# Side-chain recognition between a minibinder and an Imm33-like domain

The target is an Imm33-like domain-containing protein from Gammaproteobacteria, and the sequence shown may be one domain of it. The binder is a helical miniprotein of 90 residues.

Target sequence: MTKEQILLCEKYSTEYYGIDFDQKVGIALQTLESEPLHALRHVDEKGTSGWFIWGGEFKDDSEFFQSLCGVHLHKYCPHILKYLALKPGYRIMIDRKGFEDIWFDNELIS

Starting binder: MTRAERLAQRIKSGFPSLRELLPEFLQVLKDNGVSLSGLSDEDAFDKIMAEAFNFRMRVSGELKETPKRREARKAIAKGENPAAAKKKKQ

Predicted structure:
Amino acid sequence: MTKEQILLCEKYSTEYYGIDFDQKVGIALQTLESEPLHALRHVDEKGTSGWFIWGGEFKDDSEFFQSLCGVHLHKYCPHILKYLALKPGYRIMIDRKGFEDIWFDNELIS
Amino acid sequence: MTRAERLAQRIKSGFPSLRELLPEFLQVLKDNGVSLSGLSDEDAFDKIMAEAFNFRMRVSGELKETPKRREARKAIAKGENPAAAKKKKQ
């Protein structure tokens, strides 16, 4: 739990919903240099946080996402970390220049 | 039960769509030629988990995007100011 994550959840008036130490994210590692950075959270369970992370264009490709333990995210995508305490249903679009668009999409959890 | 099936069963509880669509997921693994041969249990699980993430996004259908968000996304991709993309409807 970080101060930035707490402040972000307060900004959007939503509960803090962290990732457990051993949970995995789906991440398109080859895309992270492209902007905007995107993330969305499906329903979580043991073993998976529900997070999917990519940069630039999403591709409907059977090899697009890789599995990564959330504890390693800081090495690959530090800019996304403060958003990962948002609960299932949230979608994020950000850039490295301060743009931030965060919204809830009920279709992710229904 | 195959190694892939056992590992997919372990993930099923963490993926609601996989819970309901396990036979379809297993068929996708076969169709994609997913091989676990020579992999440690850790590497095999990671490979199956990656396939499950891709499967889940595919079965979720097309990601919806408002015109305003599409314009902001395109502006950012070009290195332009996305805030200027918020035009009022005429």
């Amino acid at each position: 739990m970080t101060k930035e994550q707490i402040l972000l959840c307060e900004k959007y008036s939503t509960e803090y919903y962290g990732i457990d130490f051993d949970q995995k994210v789906g991440i398109a590692l080859q895309t992270l240099e492209s902007e905007p950075l995107h993330a969305l959270r499906h329903v979580d369970e043991k073993g998976t946080s529900g997070w999917f992370i990519w940069g630039g264009e999403f591709k409907d490709d059977s090899e697009f996402f890789q599995s990564l333990c959330g504890v390693h995210l800081h090495k690959y995508c530090p800019h996304i970390l403060k958003y990962l305490a948002l609960k299932p249903g949230y979608r994020i679009m950000i850039d490295r220049k301060g743009f931030e668009d965060i919204w809830f999409d009920n279709e992710l959890i229904s | 039960m195959t190694r892939a099936e056992r590992l997919a069963q372990r993930i099923k509880s963490g993926f609601p769509s996989l819970r309901e669509l396990l036979p379809e997921f297993l068929q996708v693994l076969k169709d994609n030629g997913v091989s676990l041969s020579g992999l440690s249990d850790e590497d095999a699980f990671d490979k199956i988990m990656a396939e499950a993430f891709n499967f889940r996004m595919r079965v979720s259908g097309e990601l919806k995007e408002t015109p305003k968000r599409r314009e902001a996304r395109k502006a950012i991709a070009k290195g332009e100011n996305p805030a200027a993309a918020k035009k009022k409807k005429q």

The site on the target spans strands bearing Leu40, Phe52, Trp54, Met93 and Phe99, bordered by loops rich in acidic residues. The binder meets it mainly through its third and fourth helices and the loop between them.

All structures and binding outcomes here come from computation, and none has been measured. Each variant is compared with the baseline, the best design up to that point, and every replacement is in the binder.

## I76F

I76F, in the fourth helix, is predicted to bind far more weakly. The ring meets the same target residues as isoleucine: Glu35, Pro36, Asp95 and Phe99. However, binder Arg73 loses target Pro36 and His38, and binder Leu63 loses target Leu40, suggesting that the extra bulk unseats nearby packing.

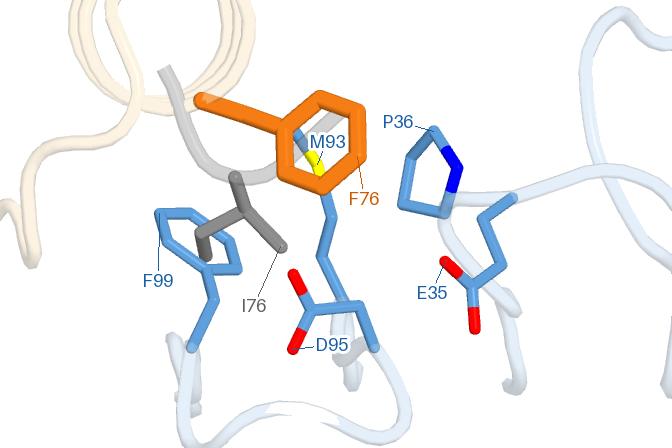
I76F near target Glu35, Pro36, Asp95 and Phe99, with the old binder laid onto the new pose, the old side chain gray, the new one orange and target residues blue. These views use one predicted model apiece and draw its polar contacts as dashes; only those that persist from model to model count as bonds in the text.

## R73W and I76V

Together, R73W and I76V are predicted to bind worse. Tryptophan keeps arginine's packing against target Pro36, His38 and Met93 but cannot form its salt bridge to Glu57. Valine retains isoleucine's partners. The lost charge pair may matter, although the two replacements cannot be separated.

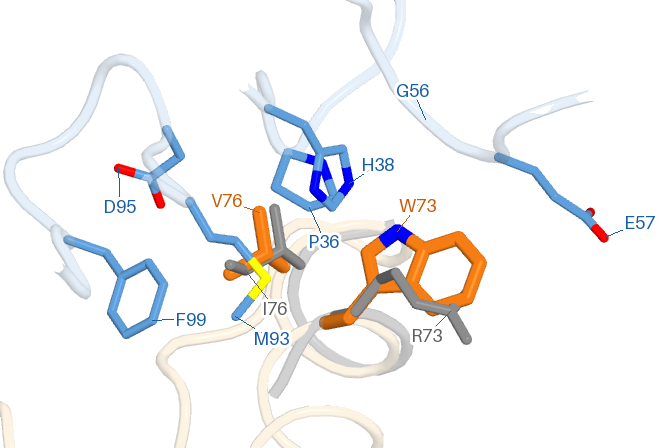
R73W and I76V with target Pro36, His38, Glu57, Met93 and Phe99.

## F45Y

F45Y, in the third helix, is predicted to bind better and enters the baseline. Either ring only grazes target Lys24, so the added hydroxyl has no evident partner. Binder Pro16 gains packing against target Glu45, which hints at an indirect benefit.

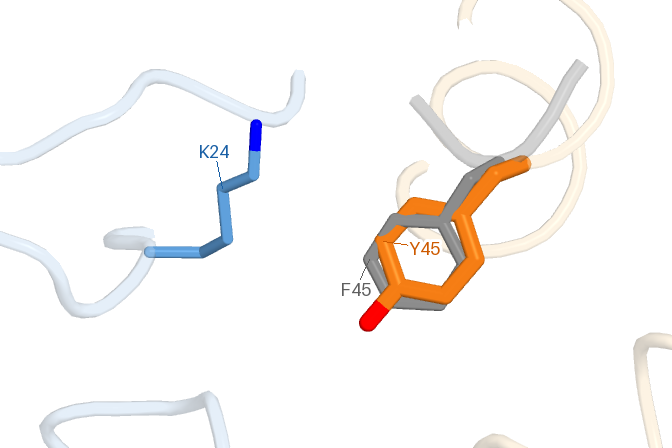
F45Y beside target Lys24.

## A52Y

A52Y is predicted to destabilize the complex. Alanine at this third-helix position has no steady target partner, and tyrosine merely brushes target Glu45. Binder Leu18 gains contact with that glutamate, but binder Pro16 loses it and Phe15 leaves target Thr48. The larger ring may disturb this edge of the interface.

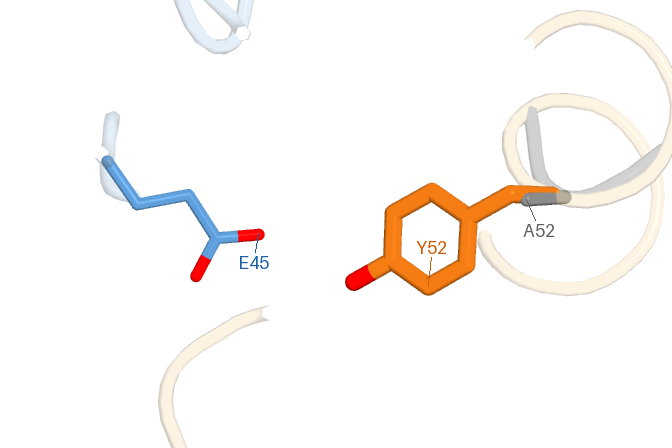
A52Y beside target Glu45.

## P16V and Y45F

Combining P16V with the reversion Y45F is predicted to be severely damaging. Proline, at the start of the second helix, rests against target Val43 and Glu45, whereas valine only skims Ser110. Phe45 makes little contact, and binder Phe15 loses target Thr48. Proline's rigidity may organize this corner, but the reversion could also contribute.

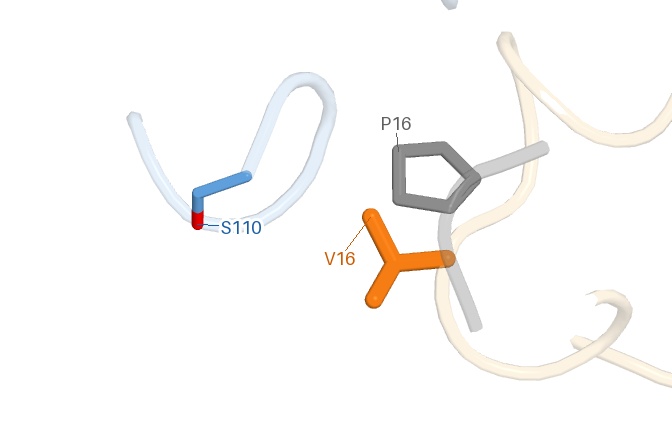
P16V near target Ser110, with the old binder laid onto the new pose.

## P16R and N54E

With P16R and N54E, the design is predicted to bind much worse, and its pose shifts. Arg16 finds no lasting partner. In the third helix, Asn54 donates hydrogen bonds to the target backbone at Ser62, Phe64 and Phe65. Glutamate keeps only the Ser62 bond and brings negative charge close to target Asp60, a plausible penalty alongside the loss of proline.

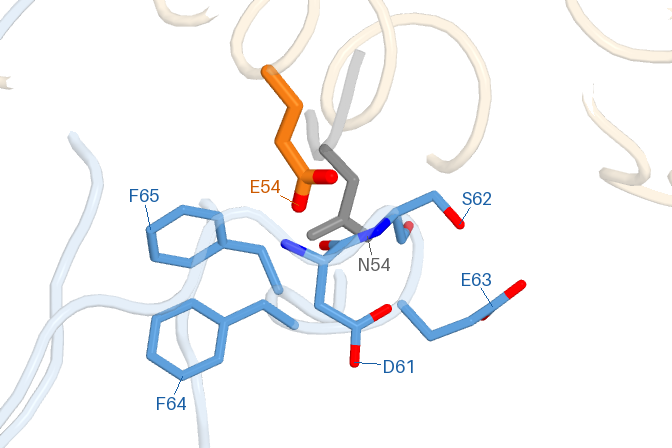
N54E beside the target loop from Asp61 to Phe65.

## N32M and Y45F

N32M paired with Y45F is predicted to bind more weakly. Methionine settles against target Ser62, which asparagine scarcely reaches, while Phe45 has no steady target contact. These small differences do not explain the decline, though it fits the earlier preference for tyrosine.

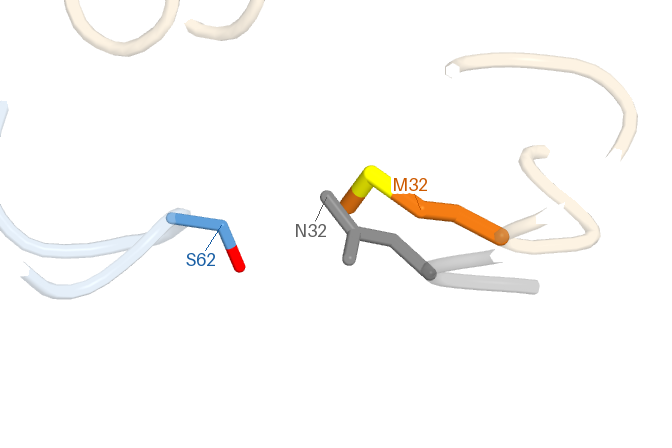
N32M beside target Ser62.

## R10K and E51Q

R10K and E51Q are predicted to stabilize the complex, and both are carried forward. Position 10, in the first helix, has no steady target contact with either residue. At position 51, glutamine forms a hydrogen bond to the backbone of target Ser62, which glutamate only grazes. A neutral amide should suit this acidic loop, but neither replacement is tested alone.

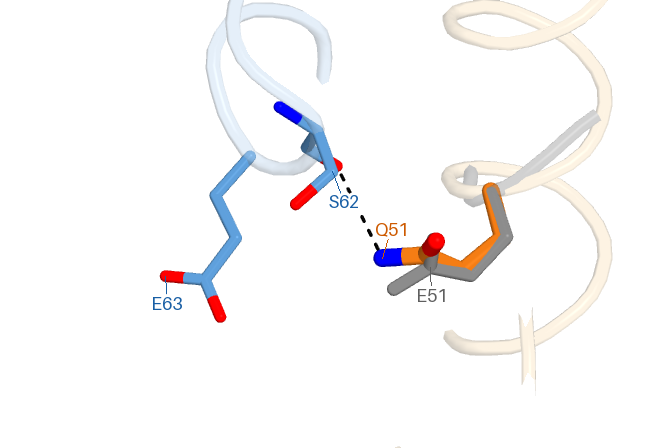
E51Q with target Ser62 and Glu63.

## D46E and S60G

D46E with S60G is predicted to be tolerated, with about the same binding, and the baseline stands. The longer acid preserves the salt bridge to target Lys24, and glycine gives up only a marginal contact with target His42.

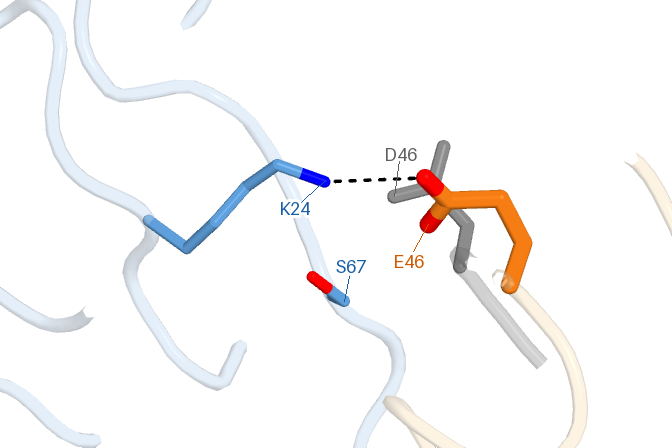
D46E with target Lys24 and Ser67.

## R69W

R69W is predicted to be highly damaging, and the binder can no longer be placed with confidence. Arg69, in the fourth helix, pairs with target Asp101 while lying against Trp103. Tryptophan offers a broad surface but no positive charge, and is probably a poor fit for this combination of partners.

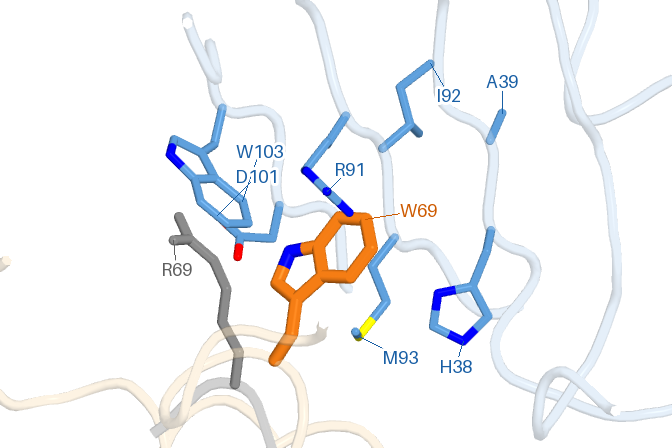
R69W with target Met93, Asp101 and Trp103.

## L63P and I76F

L63P and I76F together are predicted to bind worse. In the binder's connecting loop, proline keeps leucine's contacts with target Leu40 and Trp54 but trades Arg91 for Phe58. Phe76 retains isoleucine's partners, yet binder Ala72 loses target Phe99 and Arg73 loses target Met93. As with I76F alone, the ring may be loosening its neighbors.

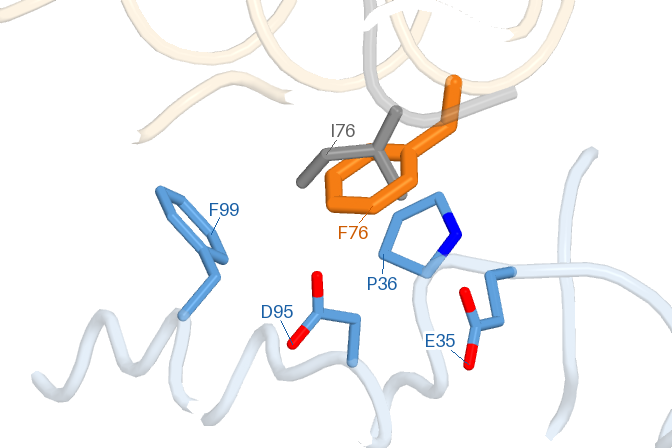
I76F with target Glu35, Pro36, Asp95 and Phe99.

## N54L and R69L

The pair N54L and R69L is predicted to destabilize the complex greatly, leaving no reliable pose. Leucine can reproduce neither asparagine's hydrogen bonds to the target backbone nor arginine's salt bridge to target Asp101. Either loss could be responsible.

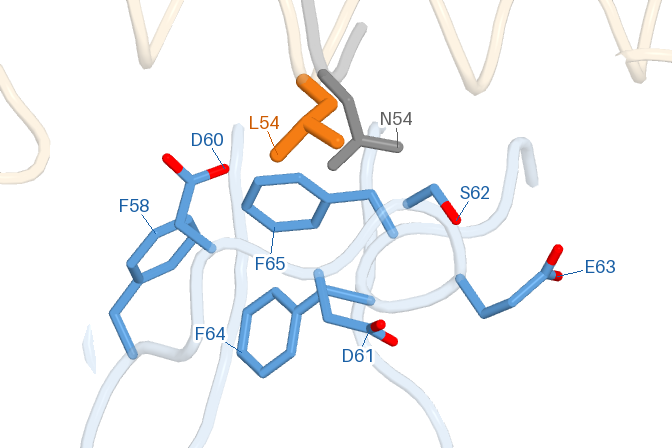
N54L beside target Phe58 and the loop from Asp60 to Phe65.

## M57L and K88M

M57L with K88M is predicted to bind far more weakly. Met57, in the third helix, reaches target Leu40, Phe52, Trp54, Phe58 and Phe65, while the shorter, branched leucine misses Leu40 and Trp54. Met88 loses only lysine's glancing contacts near the binder's tail. Incomplete filling of the hydrophobic pocket is the likelier cause, though it is not isolated.

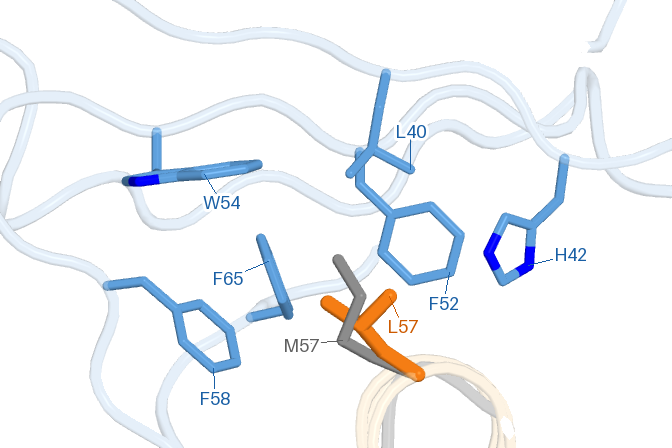
M57L among target Leu40, Phe52, Trp54, Phe58 and Phe65.

## A52Y with Lys10 and Gln51 present

On the updated baseline, A52Y is predicted to bind worse. Neither alanine nor tyrosine contacts the target steadily. Once more, binder Phe15 loses target Thr48 and binder Pro16 loses target Glu45, pointing to an indirect effect.

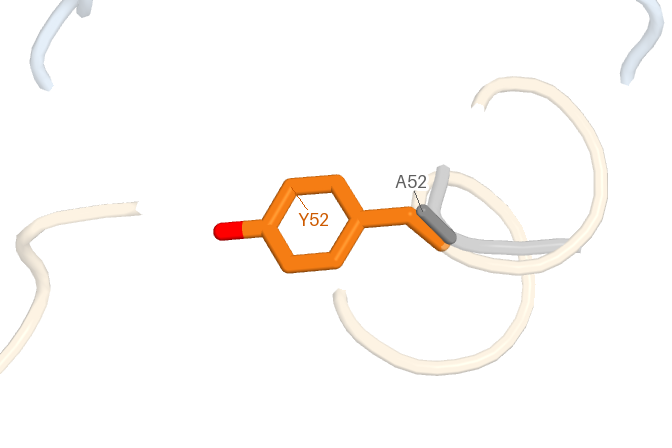
A52Y, with no target residue close enough to draw.

## F53Q and N54L

F53Q and N54L are predicted to bind much worse, in a shifted pose. Binder Phe53 covers target Lys24, Val25, Gly26, Thr48, Phe52 and Ser67. Of these, glutamine keeps only Phe52, turning instead to Leu40 and Phe65 and hydrogen bonding to His42. Leu54 lies against the target's Ser62 loop without bonding to its backbone. The pair puts a polar group where a ring fitted and a hydrocarbon where an amide fitted, and both probably carry a cost.

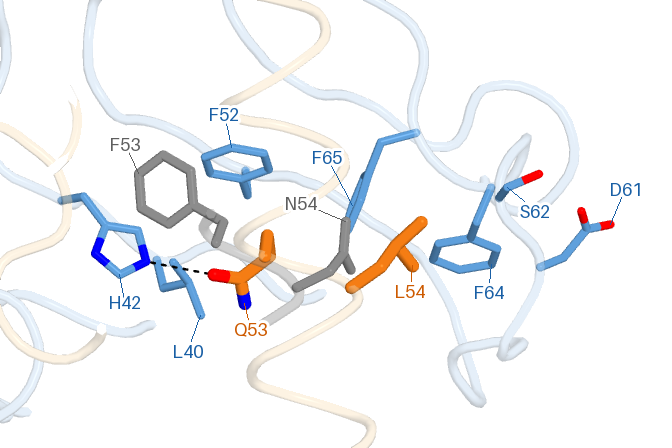
F53Q and N54L with target Leu40, His42, Phe52, Ser62 and Phe65, with the old binder laid onto the new pose.

## I11L and A52Y

I11L together with A52Y is predicted to bind more tightly, and both join the baseline. Neither position has steady target contact before or after. Binder Gly14 gains a backbone hydrogen bond to target Gly47 and binder Phe15 packs against that glycine, while binder Arg56 loses packing against target His42 and Phe52.

Since A52Y alone is unfavorable on the same baseline, Leu11 makes the difference, either by itself or in concert with tyrosine. A rearrangement within the binder may present the end of its first helix more favorably.

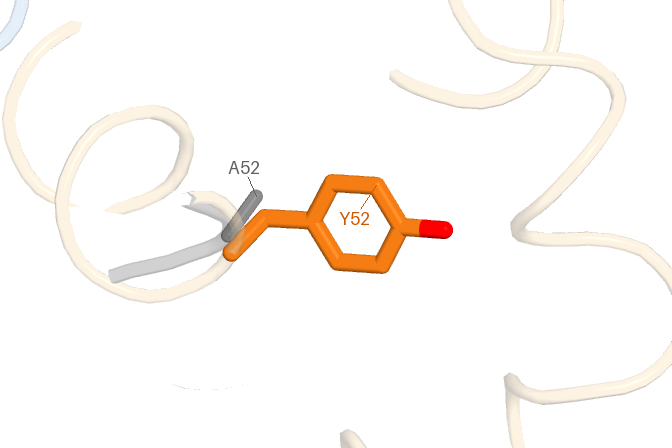
A52Y, with no target residue near enough to be shown.

## R73L

R73L is predicted to be strongly damaging, and the pose moves. Arginine stretches across target Pro36, His38 and Met93, but leucine reaches only Pro36. Binder Leu63 also loses target Leu40 and Arg91. Reach appears important here, although the earlier tryptophan variant suggests that coverage alone may not suffice.

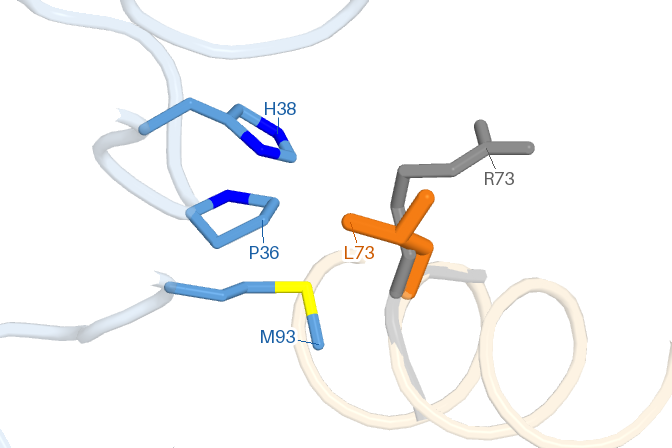
R73L with target Pro36, His38 and Met93.

## P16K and R56K

P16K and R56K are predicted to destabilize the complex substantially. Lys16 loses proline's packing against target Glu45, and Lys56, in the third helix, fails to keep arginine's salt bridge to it despite having the same charge. Binder Leu18 and Tyr52 pick up hydrogen bonds to that glutamate, but binder Gly14 loses its backbone bonds to target Lys46 and Gly47. The loop apparently needs a particular geometry, which either replacement could upset.

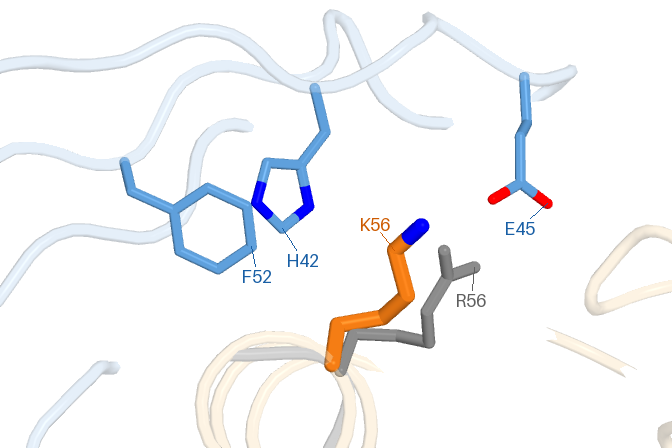
R56K with target His42, Glu45 and Phe52.

## The resulting design

The best design overall carries R10K, I11L, F45Y, E51Q and A52Y. It is predicted to bind far better than the starting binder, with a confidently modelled interface.

Final binder: MTRAERLAQKLKSGFPSLRELLPEFLQVLKDNGVSLSGLSDEDAYDKIMAQYFNFRMRVSGELKETPKRREARKAIAKGENPAAAKKKKQ

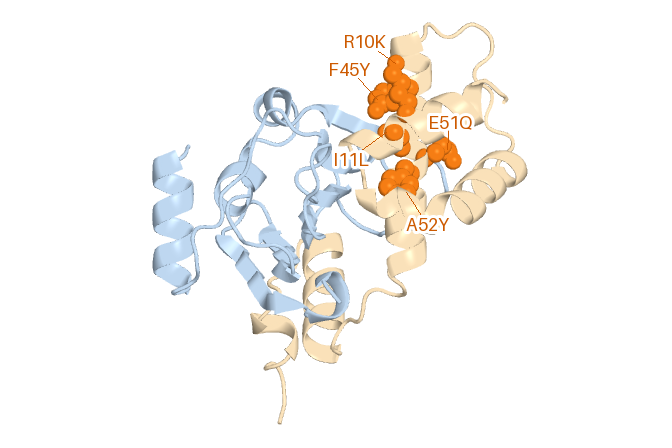
The final complex, with the target pale blue, the binder pale orange and side chains that differ from the start as orange spheres.

## What the predictions favor

At the hydrophobic center, the predictions favor an aromatic binder Phe53 and a long, flexible Met57 around target Phe52, with binder Leu63 on target Leu40 and Trp54. The fourth helix does best with Arg69 against target Asp101 and Trp103, Arg73 across target Pro36, His38 and Met93, and Ile76 beside target Phe99.

The target's acidic Ser62 loop appears to suit neutral amides at binder positions 51 and 54, and its Lys24 accepts either acid at position 46. The target's Glu45 loop is best met by binder Gly14, Phe15, Pro16 and Arg56, although Pro16 and Arg56 are only ever replaced alongside other residues. At the margins, the predictions favor binder Tyr45, and Tyr52 only in company with Leu11.

The changes to avoid are phenylalanine at binder position 76, tryptophan at 69 and leucine at 73. Combined variants also argue against shortening Met57, making position 53 polar, and placing an acid or a hydrocarbon at 54.